# Nanobody substitutions against a DnaJ C-terminal domain protein

The target is a chaperone DnaJ C-terminal domain-containing protein from Gemmatimonadota.

Target sequence: MMLQVEPDRFFRRDGLDVVCTVPVNLAQALLGSKIKVKTLDGRRVVLRIPPGTKPGQKFRIAGQGIEKNGRRGDQYVEVQVDIPEHLTPEQEAAVKAFAERSGMRY

Starting nanobody, numbered sequentially along the chain: DVQLQASGGGSVQAGGSLRLSCVASQNVFGRGPEGWYRQVPGSQRERVALIIDGDPVYAGSVEGRFTISRDNAKNSIYLQMNNLKPEDSAVYYCRALADNDYWGQGTQVTVSS

The predicted pose of the binder on its target:
């Protein structure tokens, strides 16, 4: 089942390209997910982020930038990964179990 | 809750001018793309003029005739429309893409030949 994220982000301009920043949670970054992203003109596009998506990784949506003088730019989606500031004891135990199974020291 | 109120539409003969205004109930302009779109019944909304990262960008069909501006003190954006043509007739909608995607209710512009 696709998890729906409605990003509410400001666009910045890079020439004819536009860049928006979208938060994803840790599970989405690790496992992959499909998220909905708004384009400059308000259309919704489904963006697939693969398992192992890195913080700051950019994904291109072709042709959704600015058109000028017969040229058209793209939209780039820059992913931010939200790390929880606080864990419940149950969540902490789950993270410790994951770390031990993966050989991650903590 | 944020409301965008568009106004300034009306009827004008070809070659005439109109100035559209859009006032926001809260300070949402200058936080992301904002500007004007238009729609003729039975067609999709099309981009007319936007301010992106402080820079105006215009559709080719209106460049040189329309000017978008922003007045932060009044929480407003404007569209000065000069040398209007019958093909400019449409409902004009203002938009601010800030923390959410806000749209005004529209204002009708009718240009007769």
């Amino acid at each position: 089942m696709m998890l729906q994220v409605e990003p509410d982000r400001f666009f910045r301009r890079d020439g004819l390209d536009v860049v928006c920043t979208v938060p994803v949670n840790l599970a989405q970054a690790l496992l992959g997910s499909k998220i909905k992203v708004k384009t400059l003109d308000g259309r919704r596009v489904v963006l697939r982020i693969p398992p192992g998506t890195k913080p700051g990784q950019k994904f291109r949506i072709a042709g959704q930038g600015i058109e000028k003088n017969g040229r058209r730019g793209d939209q780039y989606v820059e992913v931010q990964v939200d790390i929880p500031e606080h864990l419940t004891p149950e969540q902490e135990a789950a993270v410790k179990a994951f770390a031990e199974r993966s050989g991650m020291r903590y | 809750d944020v409301q965008l109120q568009a106004s300034g539409g009306g009827s004008v003969q070809a070659g005439g001018s109109l100035r559209l205004s859009c006032v926001a109930s809260q300070n949402v302009f200058g936080r992301g793309p904002e500007g004007w779109y238009r729609q003729v019944p039975g067609s999709q909304r099309e981009r007319v003029a936007l301010i992106i990262d402080g820079d105006p960008v215009y559709a080719g069909s209106v460049e040189g005739r329309f000017t978008i501006s922003r007045d932060n003190a009044k929480n407003s954006i404007y569209l000065q429309m000069n040398n209007l043509k019958p093909e400019d007739s449409a409902v004009y909608y203002c938009r601010a893409l800030a923390d959410n995607d806000y749209w005004g209710q529209g204002t009708q512009v009718t240009v007769s030949s």

All structures and binding effects here are model predictions, so experiments might show something different.

## 1. R31V

Replacing R31 in the binder's CDR1 with valine leaves computed binding about the same. The arginine only grazes target F10, while the valine packs against target R9. A long, positively charged side chain therefore seems dispensable here. The starting sequence remains the working design.

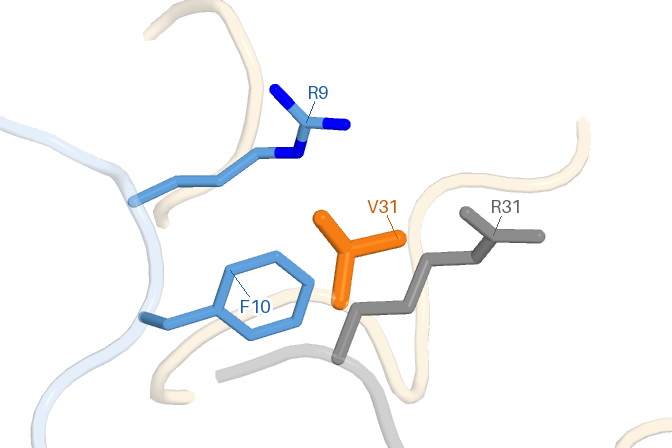
R31V beside target R9 and F10, with the old side chain in gray, the new one in orange and target residues in blue. In every panel, a dashed line is a polar contact in that particular model; a bond that most other predictions lack is treated as absent in the text.

## 2. R31D, P33S and L50M

The design with R31D, P33S and L50M ranks worse than the working design and is set aside. Originally, binder R31 brushes target F10, P33 rests on target F11 and L40, and L50 in CDR2 also meets target L40.

The variant cannot be placed reliably on the target, so its contacts are unknown. A polar serine may suit the hydrophobic patch poorly, but its effect cannot be separated from the other two substitutions.

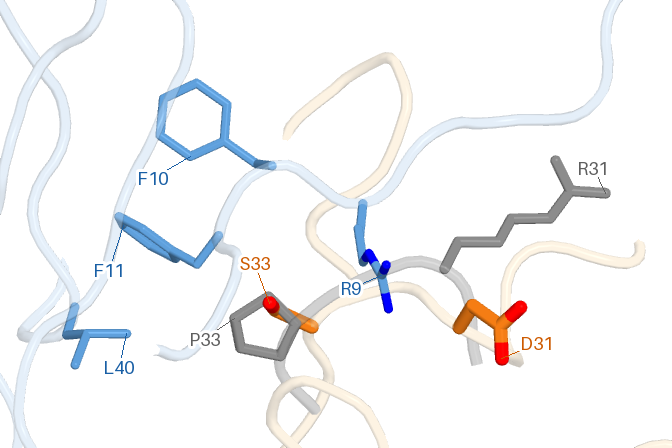
P33S and R31D with target R9, F10, F11 and L40.

## 3. R95K and N100K

Together, R95K and N100K in CDR3 are predicted to diminish binding, and neither is kept. Binder R95 hydrogen-bonds to the backbone of target L40, whereas N100 has no consistent partner.

No dependable arrangement emerges for the new complex. Lysine preserves the charge at position 95 but lacks arginine's reach and its flat group of hydrogen-bond donors, which may matter. The added charge at position 100 could also contribute.

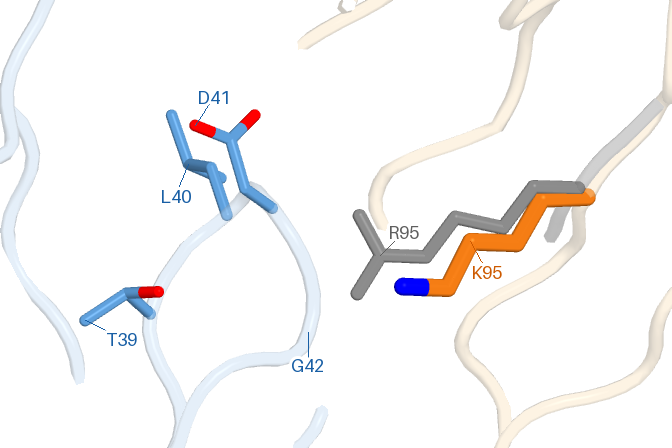
R95K next to target T39, L40, D41 and G42.

## 4. R31L, G32T and V57R

With R31L, G32T and V57R, computed binding goes down. In the working design, binder R31 and G32 lightly touch target F10, and V57 in CDR2 packs against target I66.

The variant's position is too uncertain to read contacts from. Putting a charged arginine against a hydrophobic isoleucine is one plausible cost, and constraining CDR1 with a branched threonine is another. The working design is unchanged.

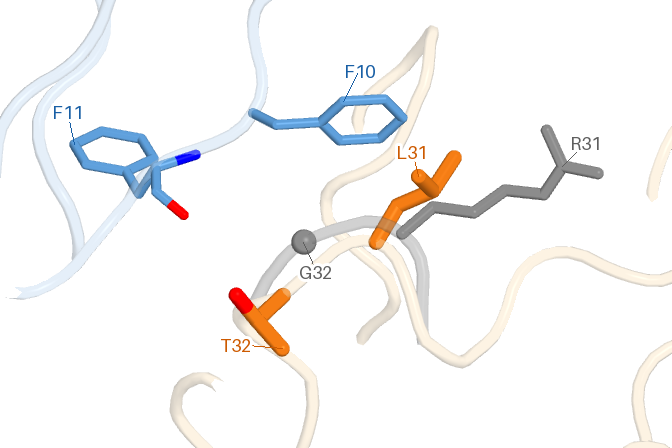
R31L and G32T, overlaid on the earlier design's pose, near target F10 and F11.

## 5. A98K and D99E

The CDR3 substitutions A98K and D99E are predicted to boost binding. Binder A98 only skims target R9, but K98 forms a salt bridge with target D8. Binder D99 has no lasting contact, and the longer E99 just reaches target Q4, E6 and K38. Nearby, binder L97 gains packing against target K38.

The new charge pair is a plausible source of the gain, although neither substitution is tested alone. Both enter the working design.

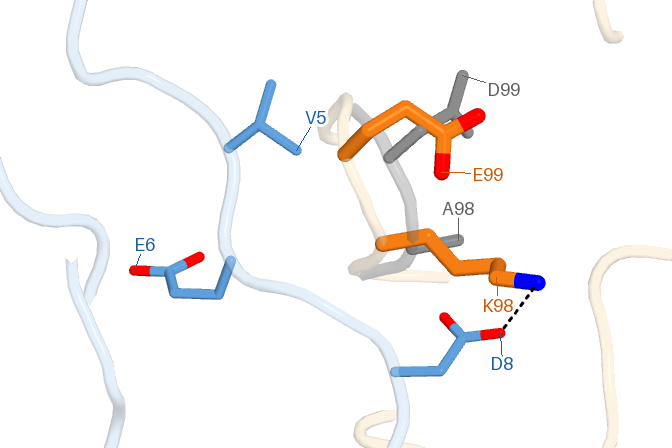
D99E and A98K with target V5, E6 and D8, the old binder overlaid on the new pose.

## 6. I52Q, D53Q and D55Y

Changing CDR2 with I52Q, D53Q and D55Y gives a design that is far inferior by the score. Beforehand, binder I52 packs against target L40 and I66, D53 lies against target R12, and D55 grazes target R13.

The variant has no trustworthy placement. It makes a hydrophobic contact residue polar and removes two negative charges beside target arginines, and either change could account for the loss. None of the three is carried forward.

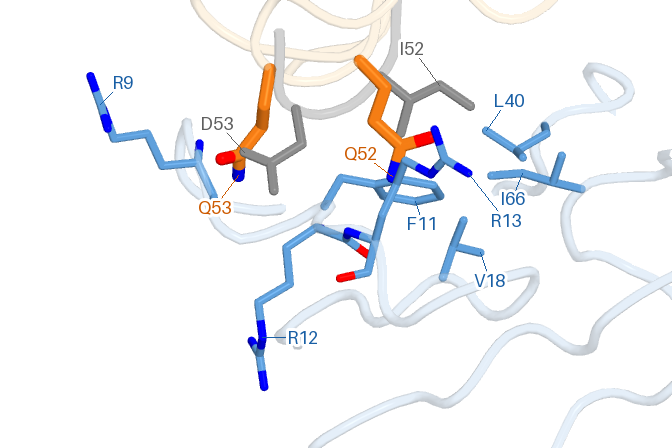
D53Q and I52Q, overlaid on the earlier design's pose, with target residues including R12, R13, L40 and I66.

## 7. P33W and R95E

P33W combined with R95E is computed to be strongly unfavorable, so both are dropped. Binder P33 sits against target F11 and L40, and in the working design R95 hydrogen-bonds to the backbone of target T39 and L40.

The new contacts cannot be established. Tryptophan may be too large for the space that proline occupies. Glutamate cannot donate hydrogen bonds as arginine does, and it would bring a negative charge near target D41.

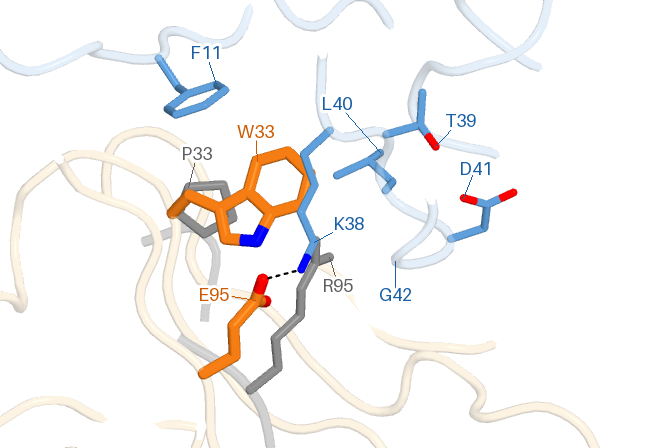
P33W and R95E with target F11 and the stretch from K38 to G42.

## 8. R31F

On its own, R31F ranks about level with the working design and is not adopted. Binder R31 now packs against target D8 and R9, close to the like charge of R9, whereas F31 packs against target P7.

Elsewhere, binder Y37 trades a hydrogen bond to the backbone of target L40 for one to target D41. Binder R95 gains packing on target D41 but loses its bond to the backbone of target T39, and binder D101 stops packing against target K38. These gains and losses appear to cancel.

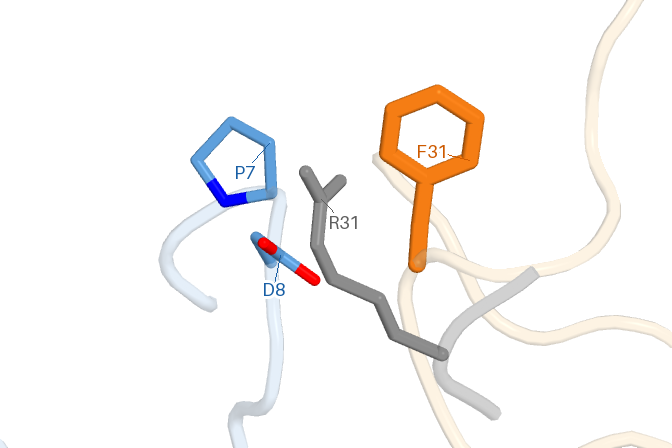
R31F near target P7 and D8, the old binder overlaid on the new pose.

## 9. P33G

Computed binding goes up with the single CDR1 substitution P33G. Proline packs against target F11 and L40, which glycine hardly reaches. In exchange, binder R31 gains a backbone-to-backbone hydrogen bond with target F10, and binder D53 packs against target R13 and hydrogen-bonds to its backbone.

Removing the rigid proline ring probably lets CDR1 and its neighbors settle more closely against the target, outweighing the lost packing. G33 joins K98 and E99 in the working design.

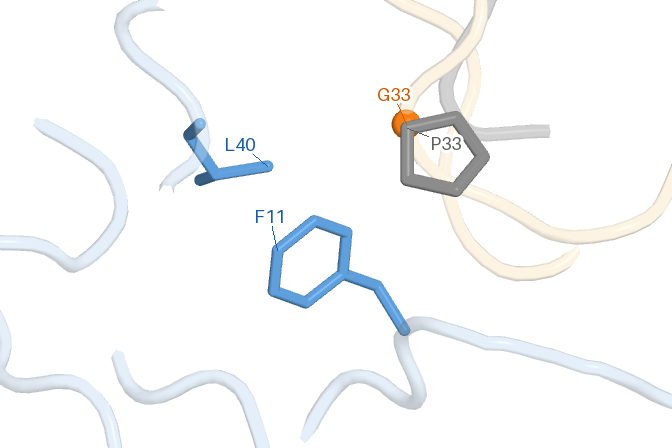
P33G facing target F11 and L40.

## 10. L97G

L97G in CDR3 is computed to be roughly neutral, and the working design keeps its leucine. That side chain packs against target F10, F11 and K38, while glycine instead hydrogen-bonds to target K38 through its backbone.

Binder K98 picks up packing and a salt bridge with target D8. Against this, binder R31 loses its packing on D8, binder E99 loses its backbone hydrogen bond to target K38, and binder R95 comes near the like charge of K38. The new polar contacts seem to offset what is lost.

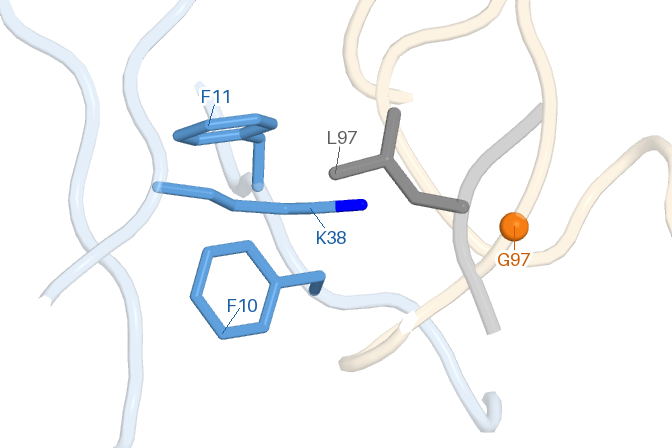
L97G with target F10, F11 and K38.

## 11. G33A, D55S and L97K

The combination of G33A, D55S and L97K ranks far worse and is discarded. Binder A33 packs against target F11 where glycine only brushes it, and S55 grazes target R13 just as D55 does. Binder K97 retains leucine's packing on target F11 and K38 but not on F10.

Binder D101 gains a salt bridge with target K38, yet K98 and E99 lose their backbone hydrogen bonds to that residue, and framework W103 comes off target G42. The added methyl at position 33 may hinder a close fit, or K97 may be repelled by target K38.

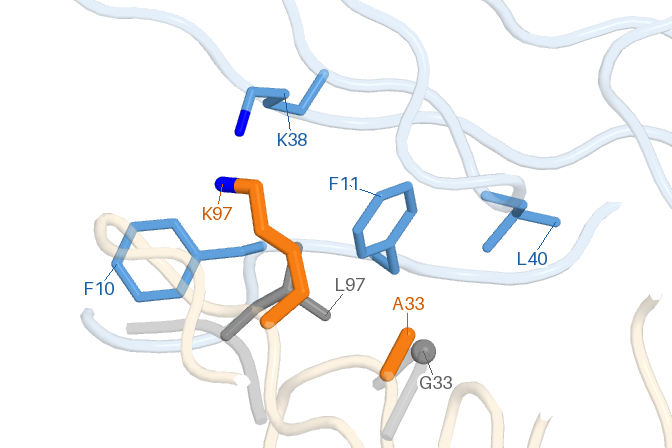
L97K and G33A among target F10, F11, K38 and L40.

## 12. G32V and D53N

G32V and D53N are predicted to diminish binding sharply, and the working design stays as it is. Binder G32 makes only slight contact with target F10 and F11. Binder D53 forms a salt bridge with target R9, packs against target R12 and R13, and hydrogen-bonds to the backbone of R13.

The modelled variant settles into no reliable position. Asparagine has nearly the shape of aspartate but no charge to pair with these arginines, a likely cost. A branched valine at position 32 may also crowd the loop.

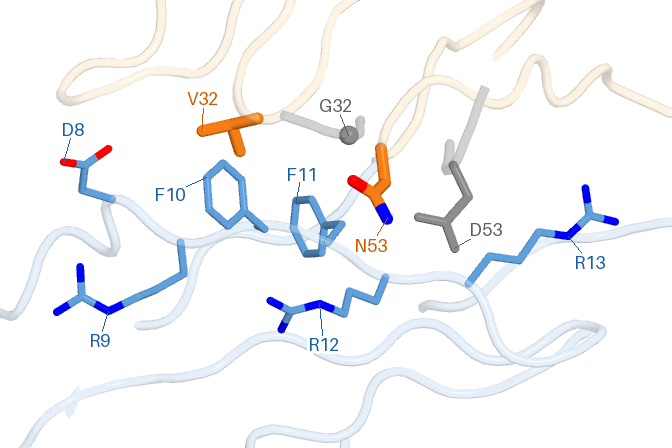
D53N and G32V along target residues D8 to R13.

## 13. G33L, L50F and D55L

A design carrying G33L, L50F and D55L is inferior by the score and is not retained. Binder L33 turns glycine's light touch on target F11 and L40 into packing. F50 meets target L40 as leucine does, and position 55 still only grazes target R13.

Binder D101 gains a salt bridge with target K38, but R31 loses its packing on target D8, and K98 and E99 lose their backbone hydrogen bonds to target K38. The same bonds disappear in design 11, which suggests, without isolating the cause, that a side chain at position 33 disturbs the fit of CDR3.

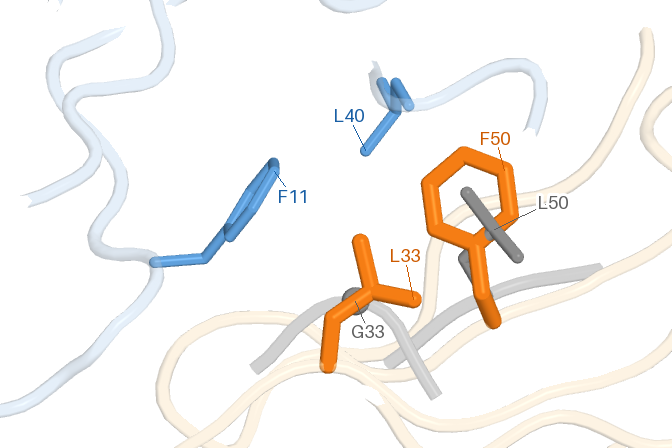
G33L and L50F against target F11 and L40.

## 14. R31N and K98I

Pairing R31N with K98I is computed to be unfavorable, so neither is kept. Binder R31 packs against target D8 and makes backbone-to-backbone hydrogen bonds with target F10 and F11. N31 packs against target P7 instead and keeps only the bond to F10.

Binder K98 hydrogen-bonds through its backbone to target K38, whereas I98 merely brushes target F10. Weaker backbone pairing in either loop could explain the result.

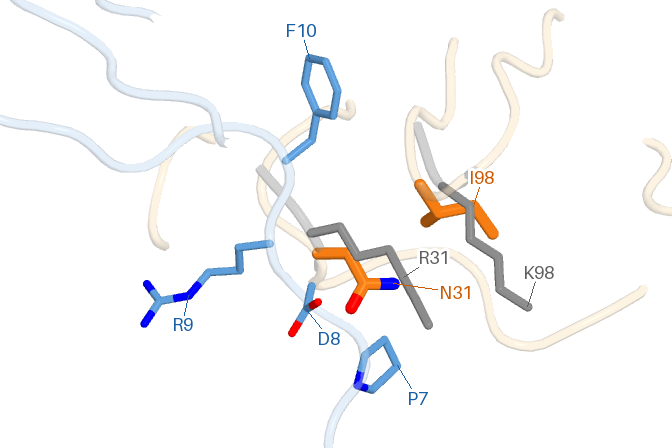
R31N and K98I with target P7, D8, R9 and F10.

## 15. G30D

Computed binding goes down when G30D is introduced into CDR1. Glycine lightly touches target R9, and aspartate finds no stable partner. Farther away, binder L50 loses its packing on target L40, and binder K98 loses its backbone hydrogen bond to target K38.

These distant losses suggest that glycine supports a loop shape that helps seat the whole binder, though the added charge may also matter. The working design keeps G30.

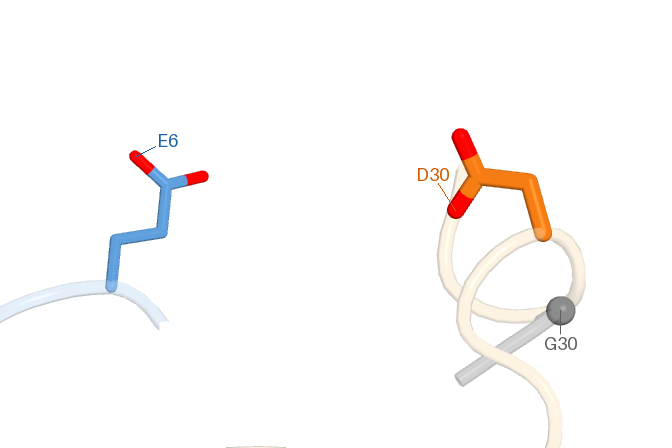
G30D shown with target E6.

## 16. R31F, G32S and L97G

R31F, G32S and L97G together are superior by the score, and all three enter the working design. Binder F31 keeps arginine's packing on target D8 and its backbone bond with target F10, though not the one with F11. Where G32 only skims target F10 and F11, S32 packs against target R9 and F11 and hydrogen-bonds to the backbone of F11.

As in design 10, G97 exchanges leucine's packing for a backbone hydrogen bond to target K38, and binder K98 gains packing and a salt bridge with target D8. Binder E99 again loses its backbone bond to target K38, and binder R95 approaches that like charge.

R31F and L97G are each about neutral alone, which points to serine as a likely contributor. However, G32S is never tested by itself, so the gain may depend on the combination.

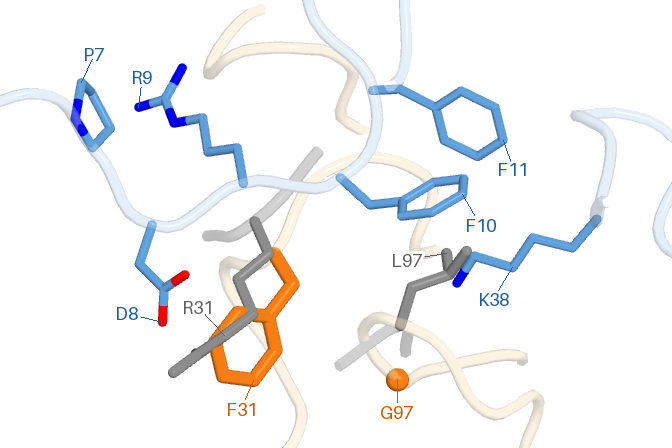
R31F and L97G with target residues P7 to F11 and K38.

## The resulting nanobody

Design 16 is the best overall and ranks far better than the start. It carries R31F, G32S, P33G, L97G, A98K and D99E, and its interface is predicted with confidence.

Final sequence: DVQLQASGGGSVQAGGSLRLSCVASQNVFGFSGEGWYRQVPGSQRERVALIIDGDPVYAGSVEGRFTISRDNAKNSIYLQMNNLKPEDSAVYYCRAGKENDYWGQGTQVTVSS

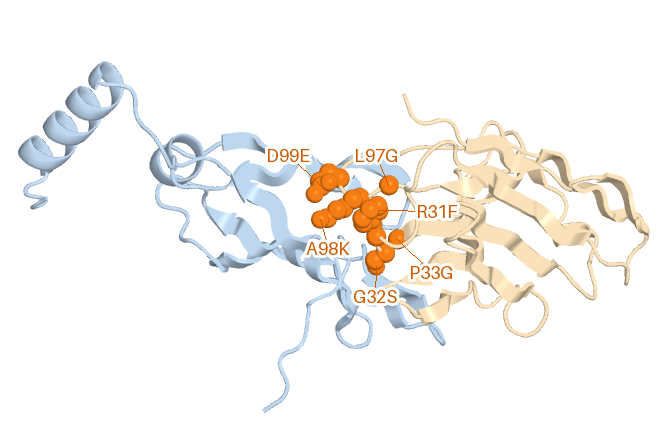
The whole final complex, with the target in pale blue, the binder in pale orange and side chains that differ from the start as orange spheres.

## What this target wants from a binder

The predictions favor a CDR1 that lies close to the backbone of target F10 and F11. That means glycine at binder positions 30 and 33 and a small residue such as serine at 32. Position 31 is more tolerant, with valine and phenylalanine each matching arginine.

Target L40 and I66 are covered by aliphatic side chains at binder positions 50, 52 and 57, while the basic patch of target R9, R12 and R13 suits aspartate at binder position 53. In the framework, Y37 and R47 hold target L40 and D41, and W103 rests on target G42, although none of these three is varied.

In CDR3, the favored pattern is arginine at 95 to bond with the target backbone, glycine or leucine at 97, and lysine at 98 to pair with target D8. Binder E99 reaches target R44 through its backbone, and binder D101 pairs with target K38.

The predictions disfavor aspartate at binder position 30 and proline at 33. Designs also fare worse with other side chains at 33, branched residues at 32, polar residues at 52 or 57, a neutral residue at 53, a replacement for R95, or lysine at 97, but those cautions rest only on combined substitutions.